Student: The target here is a DUF2513 domain-containing protein from Marinococcus, possibly one domain of it. Its sequence: MVMERDMESIRKLLIDLKEQKPGFSLTSKNEETDYYMYLLTDGGLIEATRHKTLSKQVTSYHNIKITFAGHDFIDVAEDDNIWNKTQEKAMEKGWSMSNIPLTVLTDLLKTTLYQHLSND
The binder is a minibinder of 89 residues, and its starting sequence is: SVSLREARRASDEVVEEAARQLRRELGLPPDERVKFIVEVEIGGITLIQPYGEQAPAKPAVVRLGGNPVRIYYDEDGDPVVEVKVKLPQ

The two are predicted to dock like this:
Amino acid sequence: MVMERDMESIRKLLIDLKEQKPGFSLTSKNEETDYYMYLLTDGGLIEATRHKTLSKQVTSYHNIKITFAGHDFIDVAEDDNIWNKTQEKAMEKGWSMSNIPLTVLTDLLKTTLYQHLSND
Amino acid sequence: SVSLREARRASDEVVEEAARQLRRELGLPPDERVKFIVEVEIGGITLIQPYGEQAPAKPAVVRLGGNPVRIYYDEDGDPVVEVKVKLPQ
Repeated sequence: MVMERDMESIRKLLIDLKEQKPGFSLTSKNEETDYYMYLLTDGGLIEATRHKTLSKQVTSYHNIKITFAGHDFIDVAEDDNIWNKTQEKAMEKGWSMSNIPLTVLTDLLKTTLYQHLSND
Repeated sequence: SVSLREARRASDEVVEEAARQLRRELGLPPDERVKFIVEVEIGGITLIQPYGEQAPAKPAVVRLGGNPVRIYYDEDGDPVVEVKVKLPQ
């Protein structure tokens, strides 16, 4: 079956990758994990060296690094309150976490964060 | 979905226990250092978590609650303790 992109899953995986030991590597037989690793790489949020073993259908990822853009996203997306408020705003504008463009979501996150900090 | 955070937590706990066991069994000074590598398997994912210098390293077979342990020297001659952990998903 074709898996659909979900920005909540992208957020979770990206944050989880940031929390690993520097120099870690990841080997996966998990189709969902491989899909989101691809989306993170294709979206420019991480860089990694990817190797696939066809005989075992296993994919390994080495030299995993969160890019500058990946850190910018995490910085605005990691707070659950900011994330939840941003989801509400996105839904009011007709977006879902399955179809919202990353640039639109990032801008909404930044706006929500700035509004929160201004009320502090 | 697979919990990479749980895998990281289990890896940290294993390194702490391995360091304690090595000090007890080898009788080495508590400030002696060794590199640890923890391989954690969870939900079809295997994470290899490198740790810097930890407890003293001497080639030996140790048991960590049934977890396989391999002790060897890397290319630079540094002692390495590799622990394999399997977590349920």
How does this starting design sit on the target?

Tutor: Two parts of the binder make the contact. Near its front end, Leu4 rests against the target's Asp16 and its backbone hydrogen-bonds to the target's Gln20. Arg5 forms a salt bridge with the target's Glu19, and Arg8, at the start of the first helix, reaches the target's Glu19, Gln20 and Lys21. The second part is the binder's second strand. It pairs backbone to backbone with the target's strand at Ser25 and Thr27, while Ile45 and Leu47 cover the target's Leu26. Farther along, Gln49, Pro50 and Tyr51 meet the loop from Gln20 to Phe24.

Student: Has any of this been measured?

Tutor: No. The structures and the binding outcomes are all computed, with no laboratory affinity measurement behind them.

Student: The first edit is glutamate in place of Gly52, at the end of the second strand. What does Gly52 touch?

Tutor: Nothing steady on the target. The edit is predicted to boost binding, so it stays, and the parent sequence now carries Glu52. The new side chain has no steady target contact either. Elsewhere, the backbone of Leu4 gains a hydrogen bond to the target's Asp16, while Ile45 loses its contact with the target's Ser28. These small shifts don't clearly explain the gain.

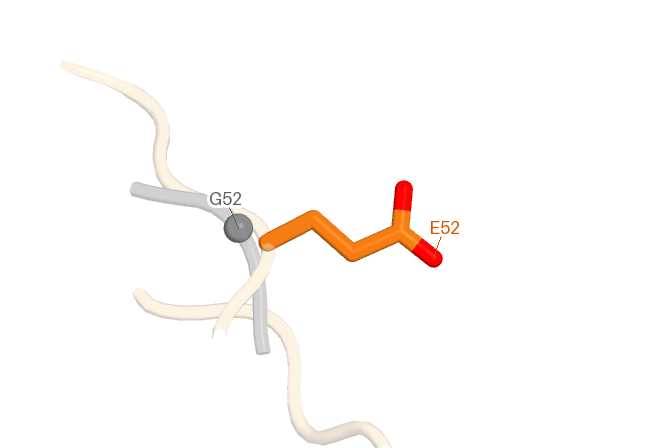
Close-up of glutamate in place of Gly52, old side chain gray and new one orange; target residues are blue in these close-ups, but none is near enough to be drawn here. Throughout, dashed lines are the polar contacts of just the one model drawn; the discussion ignores those that don't recur across predictions.

Student: Next, proline in place of Ala7, in the first helix. Ala7 only grazes the target's Gln20. What follows?

Tutor: The design is predicted to diminish binding severely, and the parent sequence stays as it is. The model no longer finds a settled way for the binder to dock. A likely reason is that proline fits poorly within most helices, and this helix also carries Arg8.

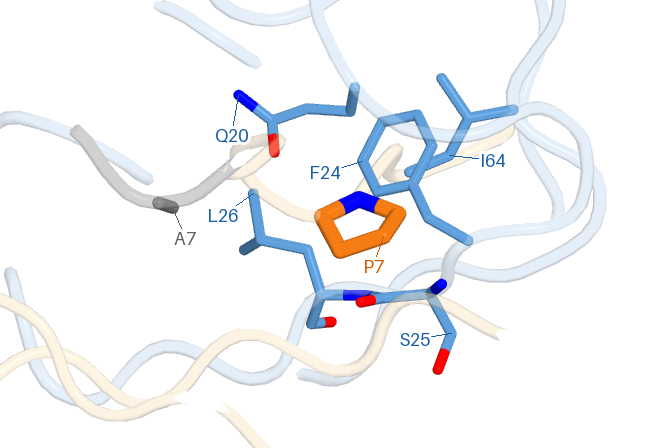
Close-up of proline in place of Ala7, laid onto the parent's pose, with the target's Gln20, Phe24, Ser25, Leu26 and Ile64.

Student: Then valine in place of Leu4, in the front loop. What is Leu4 doing at this point?

Tutor: Its side chain lies against the target's Asp16, and its backbone hydrogen-bonds to the target's Asp16 and Gln20. With valine there, the design is predicted to diminish binding, and the edit is dropped. No reliable docked arrangement remains. Valine is smaller, so it may fill this spot less well, though that is only an inference.

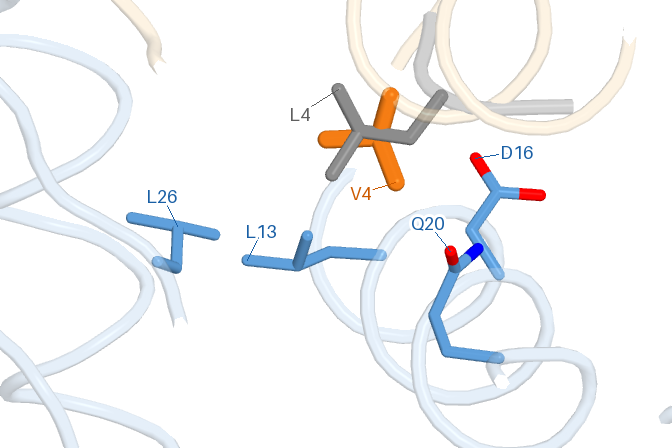
Close-up of valine in place of Leu4, with the target's Leu13, Asp16, Gln20 and Leu26.

Student: What about leucine in place of Ala19, in the first helix?

Tutor: Ala19 has no steady contact with the target. The edit is predicted to boost binding by a large margin, and it joins Glu52 in the parent sequence. Leu19 doesn't touch the target steadily either, and the backbone of Leu4 even loses its hydrogen bond to the target's Asp16. The contacts leave this gain unexplained. An effect within the binder itself is possible, but they can't show it.

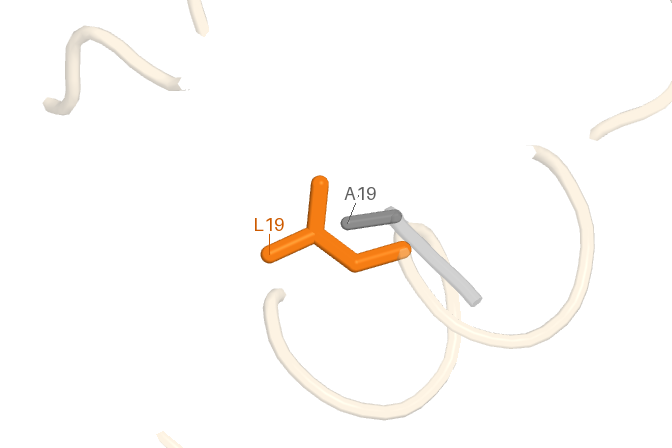
Close-up of leucine in place of Ala19, with no target residue near enough to be drawn.

Student: Now valine in place of Arg8. What would that replace?

Tutor: Arg8's side chain hydrogen-bonds to the backbone of the target's Glu19 and lies against Gln20 and Lys21, although its positive charge sits near that of Lys21. Losing it is costly: the design is predicted to diminish binding severely, and the parent sequence is kept. The bound arrangement becomes uncertain. Valine can't hydrogen-bond through its side chain and has no charge to offer near the acidic Glu19, which probably matters more than relief from Lys21.

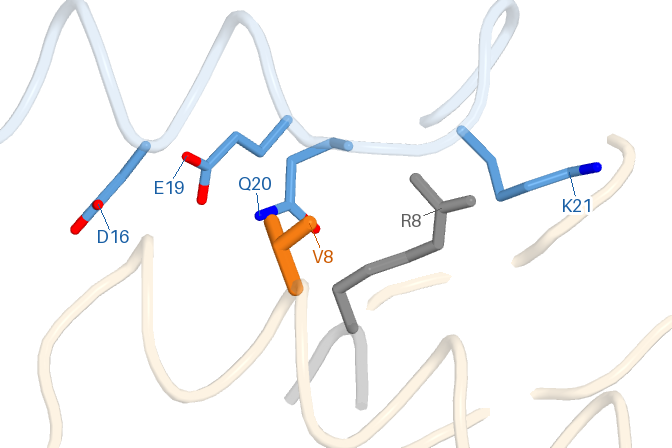
Close-up of valine in place of Arg8, laid onto the parent's pose, with the target's Asp16, Glu19, Gln20 and Lys21.

Student: Moving to the second strand, there is lysine in place of Gln49. What does the glutamine hold?

Tutor: Its side chain hydrogen-bonds to the target's Gln20 and to the backbone of Lys21, and it also rests against Lys21. The edit is predicted to diminish binding greatly, so it isn't carried forward. The model can't place the complex with any assurance. A second positive charge beside the target's Lys21 is probably unwelcome.

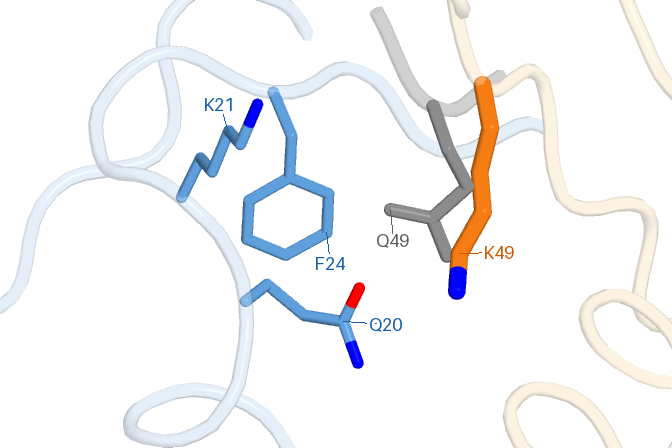
Close-up of lysine in place of Gln49, with the target's Gln20, Lys21 and Phe24.

Student: And lysine in place of Leu47, on the same strand?

Tutor: Leu47 lies against the target's Phe24 and Leu26, a greasy patch. The design is predicted to diminish binding severely, and Leu47 remains in the parent sequence. No dependable docking survives. The likely reason is polarity: a charged side chain is a poor match for two hydrophobic neighbours.

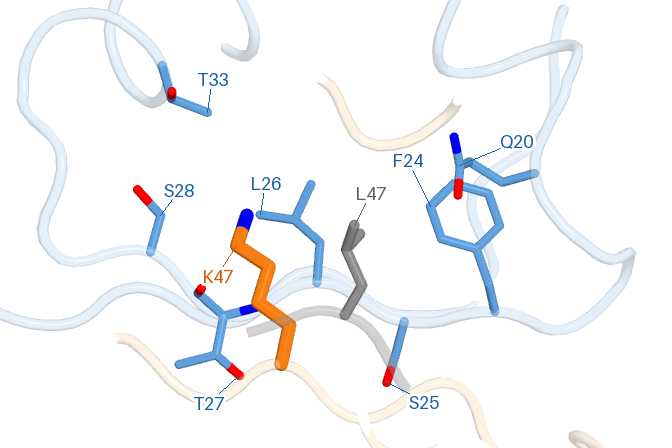
Close-up of lysine in place of Leu47, laid onto the parent's pose, with the target's Gln20, Phe24, Ser25, Leu26, Thr27, Ser28 and Thr33.

Student: Back at Arg8, how about isoleucine, which is larger than valine?

Tutor: The arginine still has the same contacts with the target's Glu19, Gln20 and Lys21. Isoleucine in its place is also predicted to diminish binding severely, and the parent sequence doesn't change. Again the model gives no firm bound position. The extra bulk over valine brings no rescue, which fits the idea that this spot needs a polar, positively charged side chain.

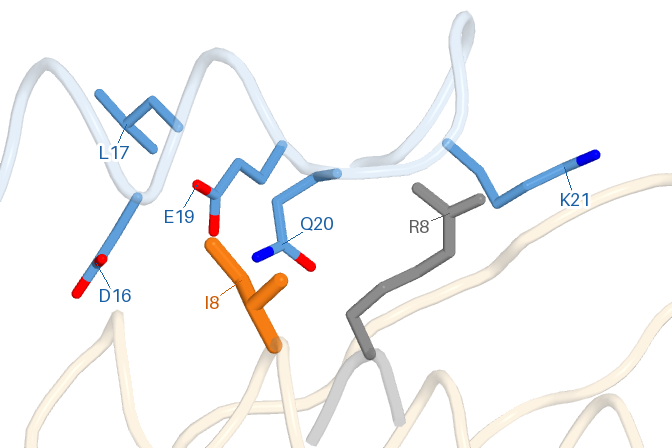
Close-up of isoleucine in place of Arg8, laid onto the parent's pose, with the target's Asp16, Leu17, Glu19, Gln20 and Lys21.

Student: Next comes leucine in place of Val2, near the very front. Does Val2 matter?

Tutor: It makes only light contact with the target's Lys12 and Asn30. The edit is predicted to diminish binding, and it is set aside. Leu2 now rests against the target's Leu13, but the backbone hydrogen bond from the binder's Gly43 to the target's Asn30 disappears. One more greasy contact evidently doesn't make up for whatever is lost, and that missing bond may be part of it.

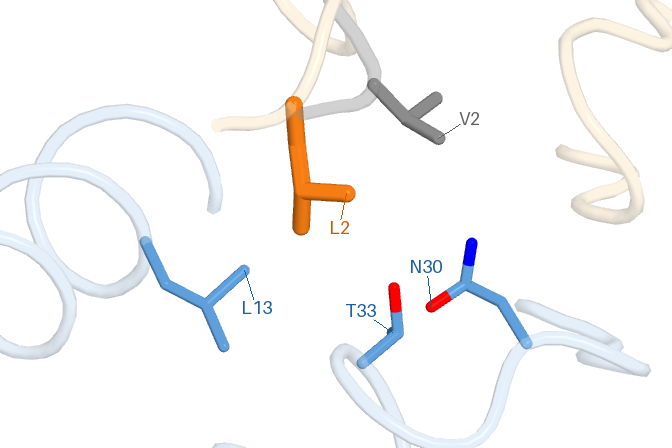
Close-up of leucine in place of Val2, with the target's Leu13, Asn30 and Thr33.

Student: Then alanine in place of Ile71, in the third strand. Is that residue near the target?

Tutor: It has no steady contact there. The design is predicted to boost binding, so the parent sequence now carries Glu52, Leu19 and Ala71. Ala71 doesn't reach the target either. Ser1 now touches the target's Glu32, and the backbone of Leu4 regains its hydrogen bond to Asp16. In exchange, Arg5 loses its salt bridge with Glu19, and Gly43 its hydrogen bond to Asn30. With gains and losses mixed like this, the contacts don't account for the improvement.

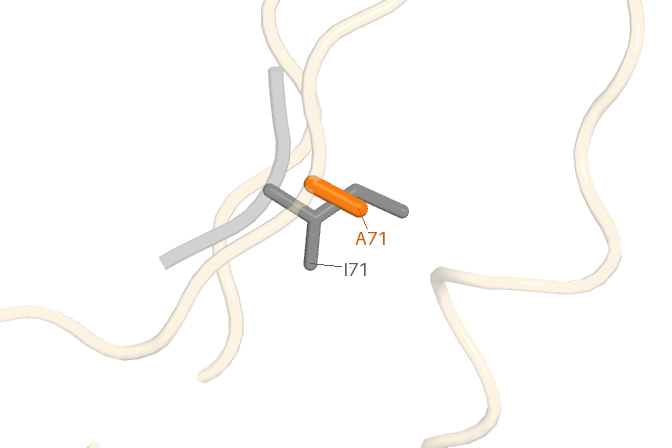
Close-up of alanine in place of Ile71, with no target residue near enough to be drawn.

Student: Leu47 comes up again, this time with phenylalanine in its place. It still covers the target's Phe24 and Leu26. Does an aromatic ring suit them?

Tutor: Not according to the model: the edit is predicted to diminish binding greatly, and leucine is retained. Phe47 keeps Leu26 but loses Phe24. Leu4 gains contact with the target's Gln20, yet its backbone hydrogen bond to Asp16 goes, along with Arg8's bond to the backbone of Gln20 and Ser1's touch on Glu32. The ring is probably too large for the space leucine fills.

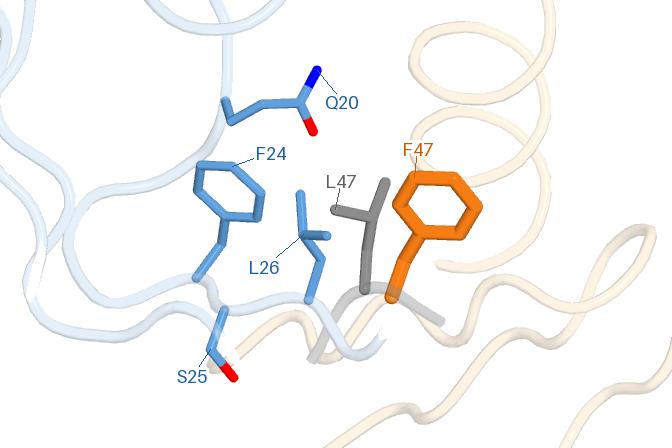
Close-up of phenylalanine in place of Leu47, with the target's Gln20, Phe24, Ser25 and Leu26.

Student: What about leucine in place of Ile45, two residues earlier on that strand?

Tutor: Ile45 lies against the target's Leu26, Ser28, Asn30 and Thr33. The swap is predicted to diminish binding, and the parent sequence keeps isoleucine. Leu45 holds all of those except Asn30. At the front, Leu4 reaches the target's Leu17 and Arg5 pairs with Asp16, but Ser1, Leu4 and Arg8 each lose a contact. The two side chains are equally greasy and similar in size, so their difference in shape may be what counts.

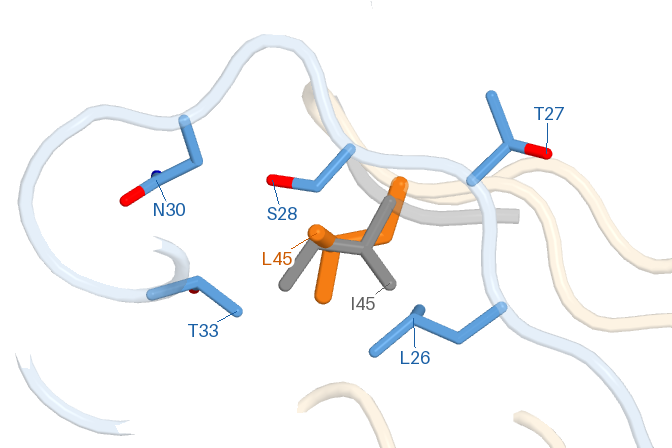
Close-up of leucine in place of Ile45, with the target's Leu26, Thr27, Ser28, Asn30 and Thr33.

Student: Leucine in place of Val2 returns, now with Ala71 present. Val2 lightly touches the target's Asn30 and Thr33. Is the answer the same?

Tutor: No, this time the edit is predicted to leave binding about unchanged. It isn't adopted. Leu2 brushes Asp16 as well as Asn30 and Thr33, while Ser1 loses its contact with Glu32. The same edit can therefore score differently in a different parent sequence. Here the Gly43 bond to Asn30 was already absent, so it couldn't be lost again, which may be part of the difference.

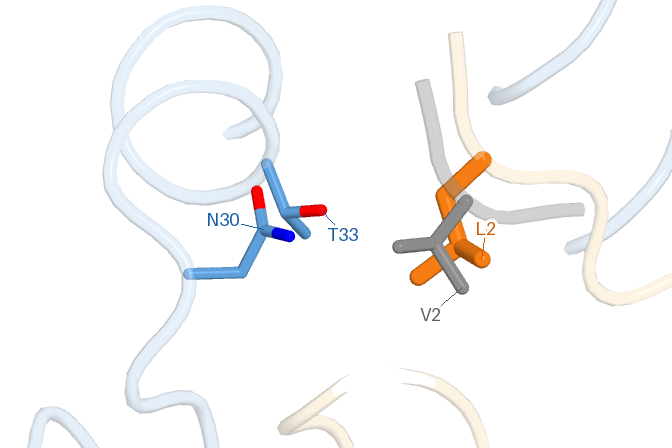
Close-up of leucine in place of Val2 in the later parent sequence, with the target's Asn30 and Thr33.

Student: Now glycine in place of Tyr51, near the end of the second strand.

Tutor: Tyr51 rests against the target's Lys21. Without it, the design is predicted to diminish binding severely, and the tyrosine stays. The model loses its grip on how the two proteins fit together. Glycine has no side chain to cover Lys21, so the loss of the large aromatic ring is the likely cause.

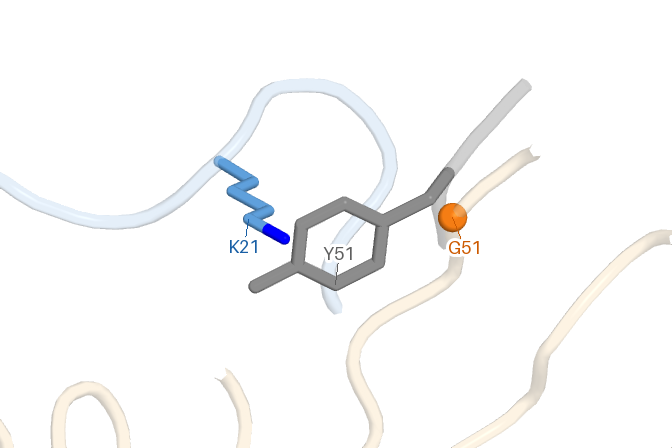
Close-up of glycine in place of Tyr51, with the target's Lys21.

Student: Lysine failed to suit position 49. Would glutamate in place of Gln49 do better, being opposite in charge to the target's Lys21?

Tutor: Gln49 still bonds to the target's Gln20 and the backbone of Lys21, and rests against Lys21. Despite the attractive charge, the edit is predicted to diminish binding greatly, and the parent sequence stands. No trustworthy pose emerges. Charge repulsion therefore can't be the whole story here. The neutral amide of glutamine seems to be what suits this spot.

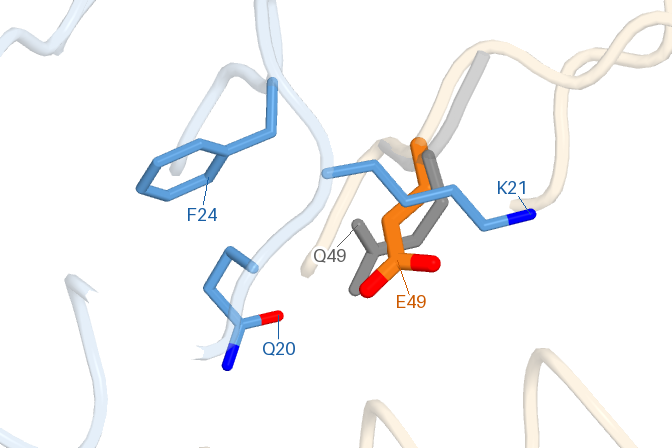
Close-up of glutamate in place of Gln49, with the target's Gln20, Lys21 and Phe24.

Student: And tryptophan in place of Gln49, which is neutral but much larger?

Tutor: The same glutamine contacts are at stake, and the design is again predicted to diminish binding severely. Gln49 is kept. The docking is left unresolved. Tryptophan is bulky and lacks the amide group, so being neutral isn't enough by itself.

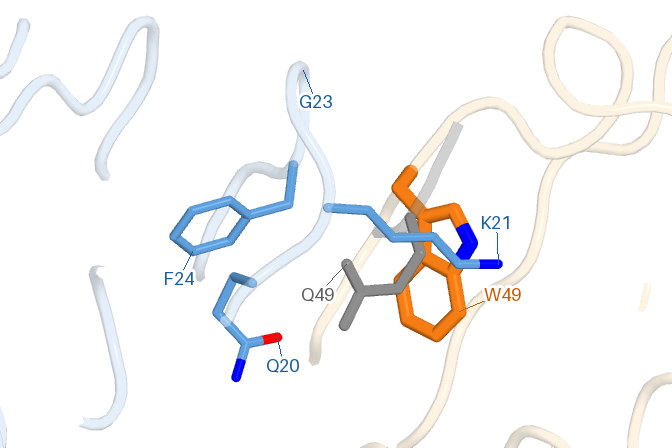
Close-up of tryptophan in place of Gln49, with the target's Gln20, Lys21, Gly23 and Phe24.

Student: Consider methionine in place of Leu4, which lies against the target's Asp16 and bonds to Asp16 and Gln20 through its backbone.

Tutor: It is predicted to diminish binding, so leucine remains. Met4 still touches Asp16, adds Leu13 and keeps the backbone bond to Gln20, but the one to Asp16 is gone. Ser1 also loses Glu32, and Ile45 loses Asn30. Methionine is about as long as leucine, so small size can't explain this result as it might for valine. Those scattered losses may contribute.

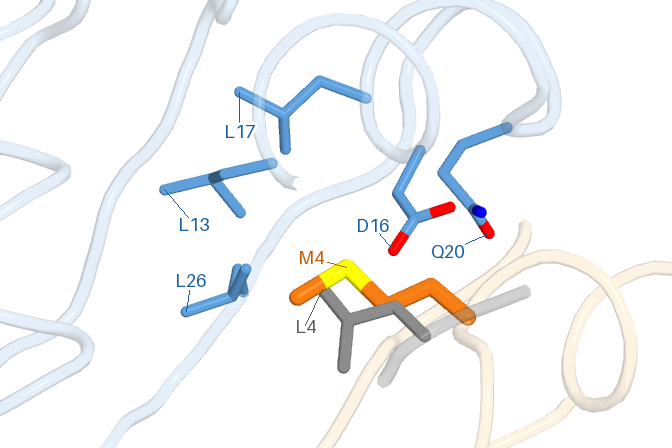
Close-up of methionine in place of Leu4, with the target's Leu13, Asp16, Leu17, Gln20 and Leu26.

Student: What of glycine in place of Ile48, in the middle of the second strand?

Tutor: Ile48 pairs with the target's Ser25, backbone to backbone. The edit is predicted to diminish binding severely, and the parent sequence is unchanged. The model offers no stable docking. Glycine could still make a backbone bond, so the listed contact alone doesn't explain the drop. Its flexibility may weaken the strand.

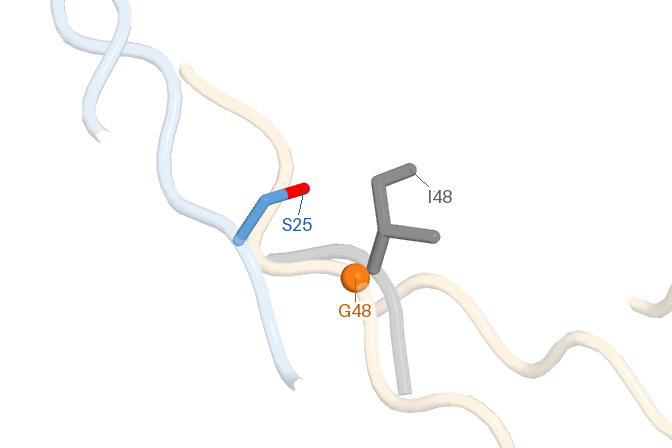
Close-up of glycine in place of Ile48, laid onto the parent's pose, with the target's Ser25.

Student: Which design comes out on top?

Tutor: The parent sequence with Glu52, Leu19 and Ala71. It is predicted to bind far better than the starting design, and the model places it clearly on the target. Its sequence: SVSLREARRASDEVVEEALRQLRRELGLPPDERVKFIVEVEIGGITLIQPYEEQAPAKPAVVRLGGNPVRAYYDEDGDPVVEVKVKLPQ

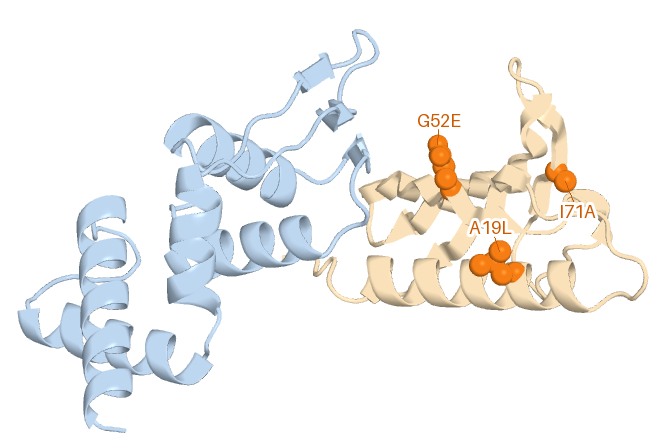
The whole final complex, with the target pale blue, the binder pale orange, and the side chains that differ from the start, Leu19, Glu52 and Ala71, as orange spheres.

Student: So what does this target want from a binder?

Tutor: The predictions favor a strand that pairs with the target's Ser25 and Thr27 and presents fitted, greasy side chains to its Leu26. Leucine is preferred at position 47, where both a charge and a larger ring do badly, and isoleucine at 45, where even leucine costs something. At 48, keep isoleucine rather than glycine.

Around the target's Lys21, they favor a neutral amide at position 49, since positive, negative and bulky aromatic replacements all fail, and a tyrosine rather than a bare glycine at 51. Near Glu19 and Gln20, they favor arginine at position 8 over greasy side chains. Leucine is the best of the three residues tried at position 4, though the reason is unclear. Proline at position 7 is best avoided.

Position 2 is more forgiving, and its verdict depends on the rest of the sequence. Finally, all three edits that are kept sit away from the steady contacts. Each is predicted to help in the parent sequence where it is tried, but the contacts don't say why, so they are weaker guides to a general rule than the interface positions are.